# Fitting a nanobody to HypC

A surface that mixes greasy side chains with charged groups and exposed backbone poses a double problem. A binder must shield the nonpolar parts from water while supplying partners for the polar groups it covers. The site studied here, on the bacterial hydrogenase assembly protein HypC, was such a surface, built from strands, loops and helix.

Target sequence: MCLAVPARVIEKDGDRAVADAMGNRWNIRITLTPDIEVGDVVLIHAGYAIAKVDEEEAKKTWELFEEIAHFEAERLKAEQQGGDDA

Starting nanobody: QVQLQESGGGLVQPGGSLRLSCAASGSISPGLILGWYRQDPGKGRELVALILSERGFYYAGSVKGRFTISRDNAKNTVYLEMSSLKPEDTAVYYCNALYILSEDDPYQFWGQGTQVTVSS

Predicted complex (target, then binder):
Amino acid sequence: MCLAVPARVIEKDGDRAVADAMGNRWNIRITLTPDIEVGDVVLIHAGYAIAKVDEEEAKKTWELFEEIAHFEAERLKAEQQGGDDA
Amino acid sequence: QVQLQESGGGLVQPGGSLRLSCAASGSISPGLILGWYRQDPGKGRELVALILSERGFYYAGSVKGRFTISRDNAKNTVYLEMSSLKPEDTAVYYCNALYILSEDDPYQFWGQGTQVTVSS
């Protein structure tokens, strides 16, 4: 359940860009953030760069989201233990 | 349409505190991404803080530990509580709301801004 994903801009072409998030490349639109440059870190939401962010702070936020998602997944598995043979 | 109105800015001495408010009117969608930006004259807007989820917040490194963003859904209001203010925090502060539907262009709304001046 991630509202936004941090990624580093690796290419820019007009109102579009390519960003790398954890080794995955994303085609994104930059119409909301036209001043970003290659090398900047942005938050991606719904196919758009929505903001330029500090890389270190974005990584902390991303790690928190992954931690919350993992905790919720483990809680759901615990609730299903009696019925799941696969 | 969403309309945003900031308030709470002013002149404050270094080390002081301010609370900015952003009142939203019109149709408020639960999926809005809400945040605060700031801008010095002649520069672009810098993201200050963002509400990512009920538990997930982003803060710029320059304000982390000093600023707190929050939301009061009953009042349709977003707040920025600022403490330990420094001269470099001087800027016009803007509230921002963003909503992106899967098939539509993004809807982005800005307030008119509120001036914060930190000076001795």

All structures were modeled, and every verdict on binding was a prediction drawn from them, not a measurement. Numbering is sequential along each chain rather than following an antibody scheme. Mutations were always in the binder, and each trial was built on and compared with the current lead, initially the starting nanobody.

## Trial 1: Y58K and D105Y

Binder Tyr58, in CDR2, lay against target Val53 and Glu57 and hydrogen-bonded to the backbone of target Asp54. Asp105, in CDR3, only grazed target Tyr48. In simulations of the complex, the variant was predicted to bind less favorably than the current lead.

No reliable pose emerged. Lysine might seem a good partner for this acidic patch, but it lacks the ring and hydroxyl of tyrosine, a possible cost that could not be separated from D105Y.

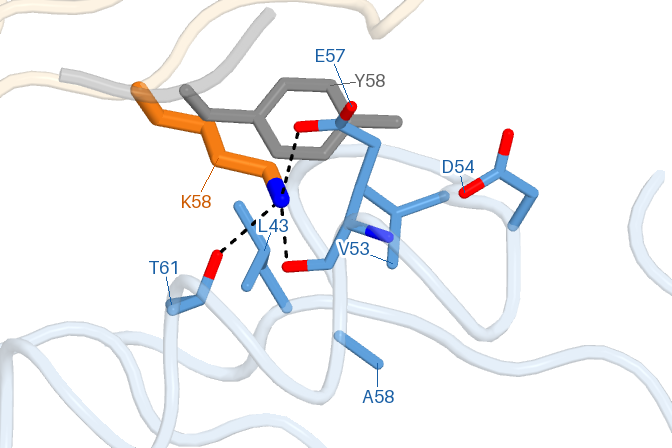
Y58K near target Val53, Asp54 and Glu57, with the old side chain gray, the new one orange and target residues blue. The close-ups each come from a single predicted structure, whose polar contacts are dashed; some don't hold up in repeat predictions, and the text doesn't count them.

## Trial 2: L50P, L52I and P106L

In CDR2, Leu50 brushed target Leu43 and Ile50, while Leu52 rested on target Phe65. Pro106, in CDR3, met target Leu32 and Tyr48. Next to the current lead, this variant was predicted to bind worse.

Its placement was uncertain. Proline removes a backbone hydrogen-bond donor and may have distorted the strand at position 50, but no mutation was tested alone.

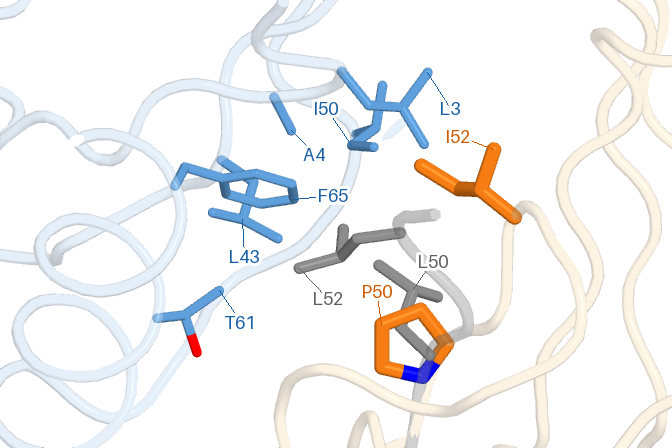
L52I and L50P laid onto the earlier pose, near target Leu43, Ile50 and Phe65.

## Trial 3: R55K and L98H

Arg55, in CDR2, leaned on target Ile68, and Leu98, in CDR3, sat against target Leu32 and Ile50. As far as predicted binding went, the pair was detrimental.

The model could not place the variant with confidence. A polar histidine would plausibly suit two aliphatic neighbors less well than leucine did, though shortening Arg55 may also have mattered.

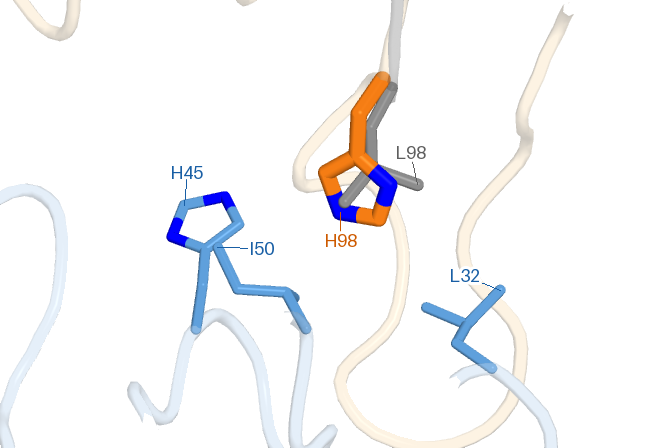
L98H laid onto the earlier pose, beside target Leu32, His45 and Ile50.

## Trial 4: Y58W, Y59F and L98G

Binder Tyr58 held the target's Val53, Asp54 and Glu57, and neighboring Tyr59 skimmed that same glutamate. Leu98 covered target Leu32 and Ile50. The computed affinity declined.

No dependable pose was found. Glycine would leave the nonpolar patch uncovered and tryptophan cannot reproduce the tyrosine hydroxyl, so either could have contributed.

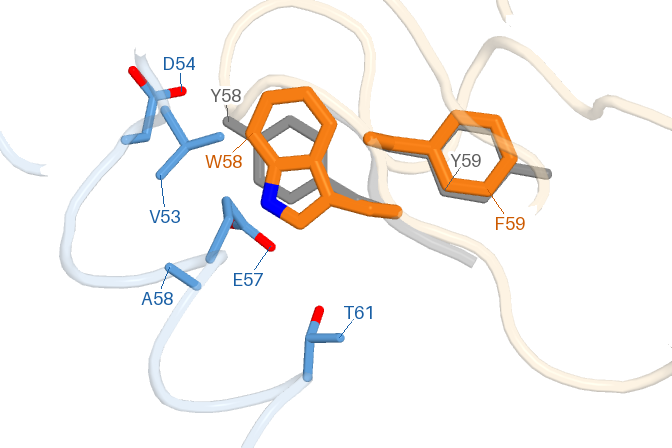
Y58W and Y59F laid onto the earlier pose, near target Val53, Asp54 and Glu57.

## Trial 5: G56Y and P106A

Gly56, in CDR2, scarcely reached target Phe65, while Pro106 lay on target Leu32 and Tyr48. Modeled recognition of the target was better, and both mutations entered the current lead.

Tyr56 packed against target Leu3, Ala4, Thr61, Trp62 and Phe65 and hydrogen-bonded to the Ala4 backbone. Ala106 kept the proline's partners. Elsewhere, binder Arg55 gained a salt bridge to target Glu72, while binder Leu52 left target Phe65. Filling empty space with an aromatic ring was the likeliest benefit, although P106A may have helped.

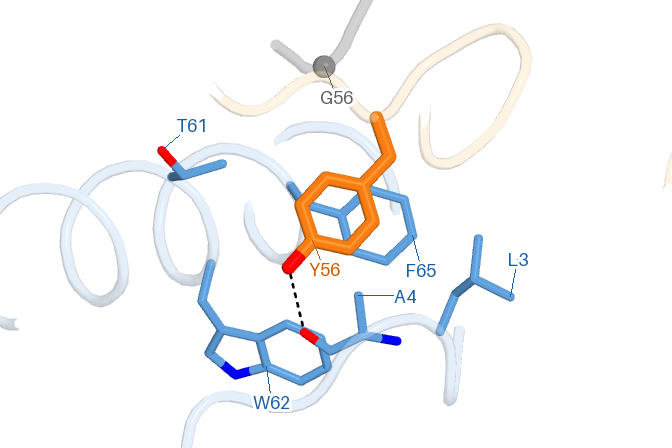
G56Y among target Leu3, Ala4, Thr61, Trp62 and Phe65.

## Trial 6: Y58N, Y59R and L98I

Binder Tyr58 now touched target Ala58 as well as Val53, Asp54 and Glu57. Tyr59 remained marginal at target Glu57, and Leu98 still met target Leu32 and Ile50. This variant was predicted to bind far more loosely.

It had no trustworthy pose. Asparagine can hydrogen-bond but lacks the reach and broad face of tyrosine, which offered one explanation among three simultaneous changes.

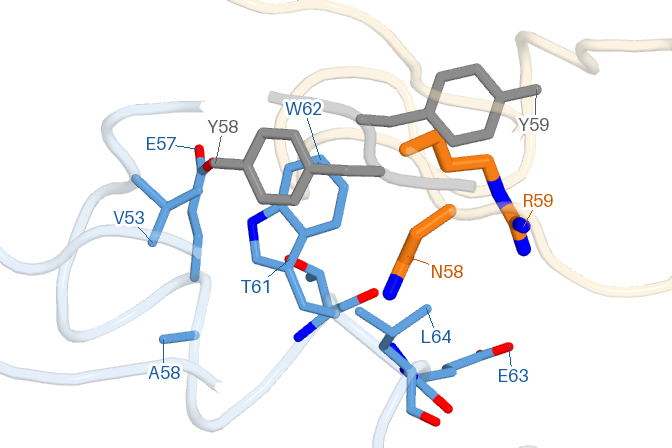
Y58N and Y59R near target Val53, Glu57, Ala58 and Thr61.

## Trial 7: L50T and D104Q

Binder Leu50 lightly touched target Leu43 and Ala51, and Asp104, in CDR3, formed a salt bridge with target Arg29. In simulations, the variant was predicted to bind much less favorably than the current lead.

Its position on the target was unresolved. Glutamine removed the charge that complemented the arginine, and threonine made position 50 smaller and more polar. Either might have been costly.

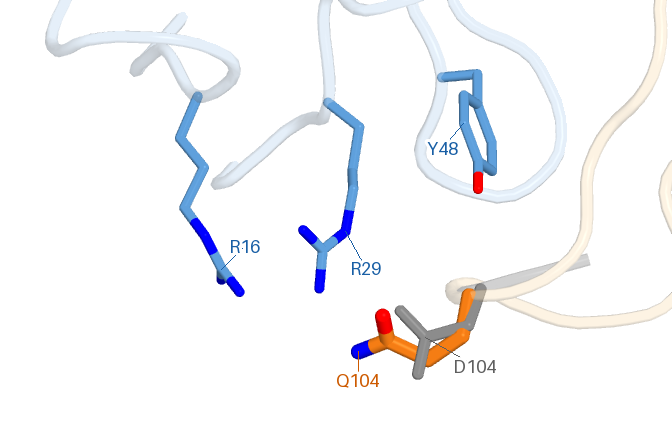
D104Q near target Arg16, Arg29 and Tyr48.

## Trial 8: G31D and D105E

Gly31, in CDR1, had no steady target contact, and Asp105 was only just in touch with target Tyr48. Next to the current lead, the variant was predicted to bind better, and both mutations were kept.

Asp31 stayed out of contact, while the backbone of Glu105 hydrogen-bonded to target Tyr48. Binder Ile33 and Leu52 also engaged target Cys2, and binder Ser53 reached target Met1, though Leu52 left target Ala4. Since neither new side chain explained these gains, a shift in loop conformation seemed plausible.

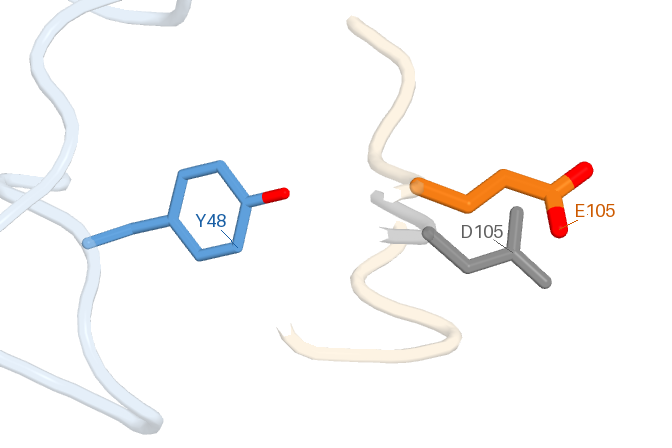
D105E beside target Tyr48.

## Trial 9: Y58N, I100F and D104Y

Binder Tyr58 retained its contacts with target Val53, Asp54 and Glu57. Ile100, in CDR3, nestled against target Leu32, Ala46 and Tyr48, and Asp104 paired with target Arg29. For predicted binding, the combination was strongly detrimental.

Phe100 added target His45 and Ile50 to its neighbors, but Asn58 touched only target Leu43, and Tyr104 merely brushed target Tyr48. Binder contacts with target Cys2 were also lost. The extra packing apparently could not repay the missing hydrogen bonds and salt bridge.

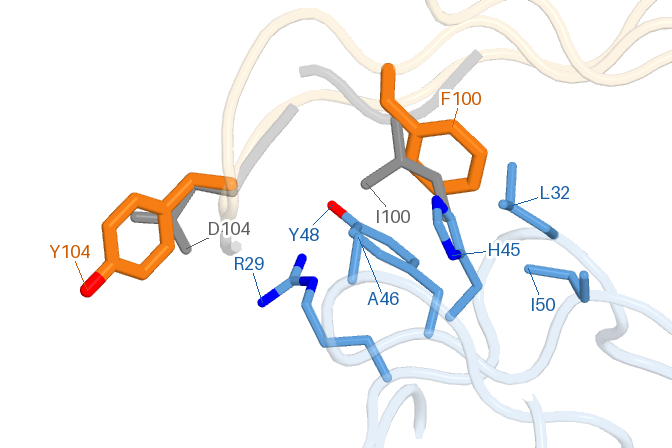
I100F and D104Y near target Arg29, Leu32, His45 and Tyr48.

## Trial 10: I100V, E105S and Y107N

Within CDR3, Ile100 covered target Leu32, Ala46 and Tyr48, the Glu105 backbone bonded to that tyrosine, and Tyr107 grazed target Leu32. The computed affinity fell.

Val100 traded target Leu32 for His45, and Asn107 made no steady contact. Ser105 preserved the backbone bond, so that bond did not require glutamate. Binder Ser102, Glu103 and Gln108 each lost a hydrogen bond, suggesting that the loop sat less well.

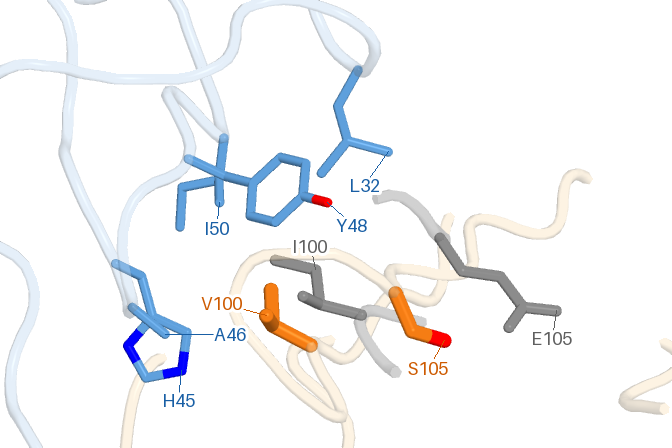
I100V and E105S near target Leu32, His45, Ala46 and Tyr48.

## Trial 11: I100P, E103V and E105R

Binder Ile100 packed beside target Tyr48, to which the backbones of Glu103 and Glu105 both bonded. The Glu103 backbone also bonded to target Arg29. Modeled recognition was far poorer.

No convincing pose resulted. Proline may have bent CDR3 out of shape, and replacing two acids with valine and arginine made the loop more positive near the target's arginine.

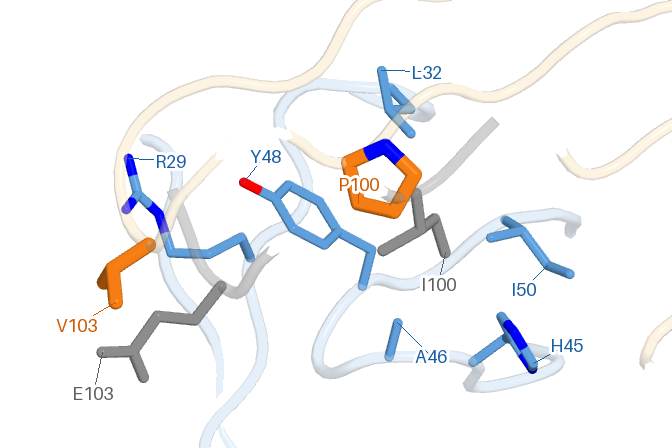
I100P and E103V near target Arg29, Leu32 and Tyr48.

## Trial 12: I33N, I100V and Q108I

Ile33, in CDR1, contacted target Cys2, His45 and Ile50, and Ile100 contacted target Leu32, Ala46 and Tyr48. Gln108, in CDR3, hydrogen-bonded to the backbone of target Leu32. This variant was expected to bind much more loosely.

The model settled on no clear pose. Asparagine put a polar group on a largely nonpolar patch, valine offered less surface, and isoleucine could not make the glutamine's bond. Their separate costs remained unknown.

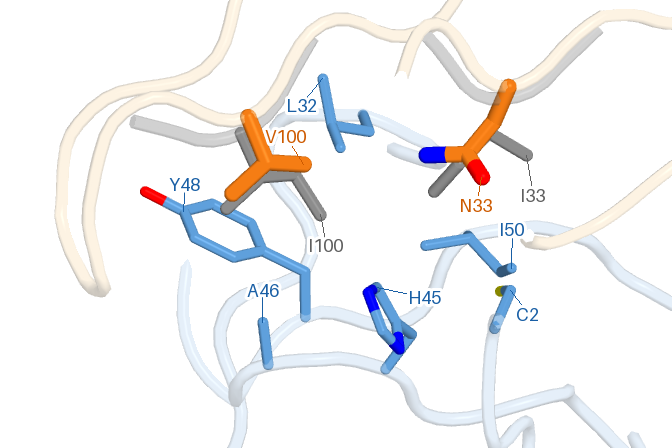
I100V and I33N laid onto the earlier pose, near target Cys2, Leu32, His45 and Ile50.

## Trial 13: S102A and D104H

In CDR3, the Ser102 backbone bonded to target Tyr48, and Asp104 made its salt bridge with target Arg29. In simulations of the complex, the variant was predicted to bind less favorably than the current lead.

Ala102 kept only a glancing contact with the tyrosine. His104 packed on and hydrogen-bonded to the arginine, probably an incomplete substitute for a charge pair. Binder Tyr56 gained target Leu3 and Ala4, but binder Ile33 and Leu52 lost target Cys2.

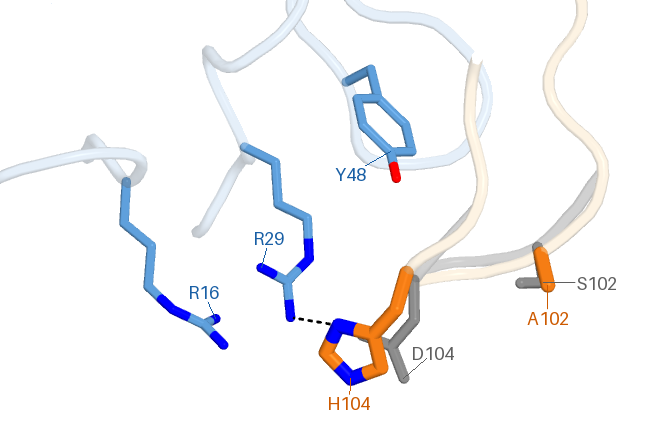
D104H and S102A near target Arg16, Arg29 and Tyr48.

## Trial 14: Y56F and Y58D

In the current lead, Tyr56 lay on target Thr61 and Phe65 and bonded to the Thr61 backbone. Tyr58 held target Val53, Asp54 and Glu57. Next to that design, the variant was predicted to bind worse.

Phe56 rested on target Leu3 and Ala4 without a hydrogen bond, and Asp58 hardly touched target Leu43 and Val53. Binder Ile33 lost its packing. Both hydroxyls were gone, and the acidic target patch may also have repelled the new aspartate.

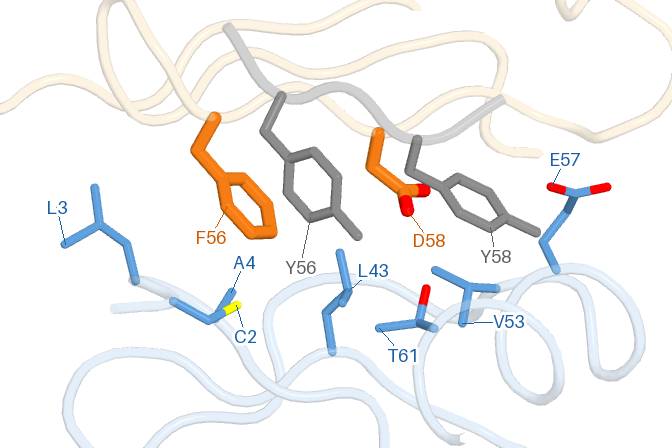
Y56F and Y58D near target Leu3, Ala4, Leu43, Val53 and Glu57.

## Trial 15: Y58W, L98F and D104T

Binder Tyr58 packed on target Val53 and Glu57 and bonded to Asp54, Leu98 covered target Leu32 and Ile50, and Asp104 paired with target Arg29. In terms of predicted binding, these mutations were detrimental.

Trp58 spread across target Pro6, Leu43, Val53, Glu57, Ala58 and Thr61 but lacked the hydrogen bond. Phe98 kept the leucine's partners, and Thr104 exchanged the salt bridge for a backbone bond to target Tyr48. Binder Ile33 again lost its packing. Bulk apparently did not compensate for these losses.

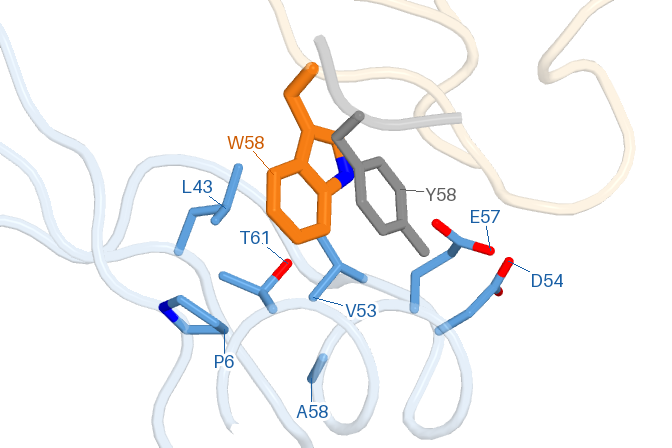
Y58W among target Pro6, Leu43, Val53, Asp54, Glu57, Ala58 and Thr61.

## Trial 16: L52I, F57R and Y99R

Binder Leu52 shared a backbone-to-backbone hydrogen bond with target Cys2. Neither Phe57, in CDR2, nor Tyr99, in CDR3, touched the target steadily. The computed affinity improved greatly, and all three mutations were kept.

Ile52 packed against target Leu3 and His45 instead. Binder Leu50 settled onto target Leu43, and Tyr56 moved from target Phe65 to Leu3 and Ala4, while contacts with target Met1 and Cys2 were lost. CDR2 may have seated better, but L52I had also appeared in the unfavorable second trial and could not be credited alone. Neither arginine made steady contact, leaving their role unexplained.

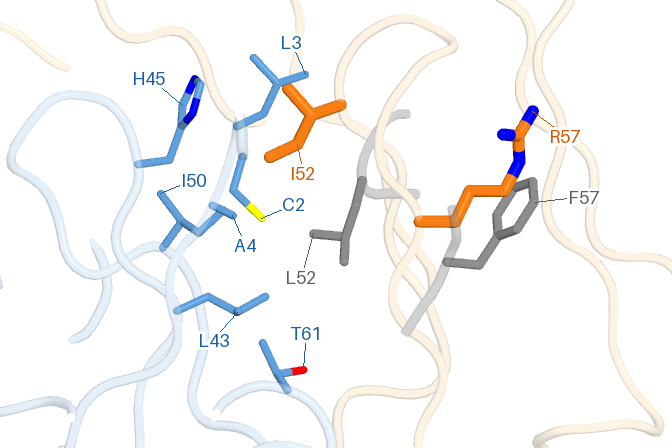
L52I and F57R near target Cys2, Leu3, Ala4, Leu43 and His45.

## The resulting design

The variant from trial 16 was the best overall. It carried G31D, L52I, G56Y, F57R, Y99R, D105E and P106A, had a confidently modeled interface, and was predicted to bind far better than the start.

Final sequence: QVQLQESGGGLVQPGGSLRLSCAASGSISPDLILGWYRQDPGKGRELVALIISERYRYYAGSVKGRFTISRDNAKNTVYLEMSSLKPEDTAVYYCNALRILSEDEAYQFWGQGTQVTVSS

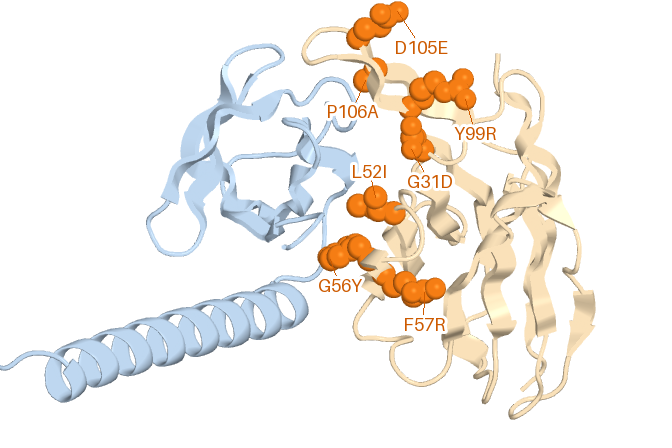
The final complex, with the target pale blue, the binder pale orange and side chains that differ from the start as orange spheres.

## What the predictions favored

The predictions favored aliphatic binder side chains at positions 33, 50, 52, 98 and 100, covering the target surface formed by Leu3, Leu32, Leu43, His45, Ala46, Tyr48 and Ile50. A small alanine sufficed at binder position 106. Tyrosine suited binder position 56, against target Leu3, Ala4 and Leu43, and position 58, where it combined packing with a bond to the target's Asp54 backbone.

Polar contacts surrounded this core. Binder Asp104 paired with target Arg29, and framework Lys64 with target Glu57. The backbones of binder residues 102, 103 and 105 bonded to target Tyr48, while binder Gly61 and Gln108 bonded to target Asp54 and Leu32, respectively.

Because mutations came in groups, the warnings applied to combinations. Every variant that replaced binder Tyr58, Leu98, Ile100 or Asp104 was predicted to bind worse. The models also disfavored variants with proline or polar residues at the aliphatic positions, and those that gained bulk while giving up a hydrogen bond or salt bridge.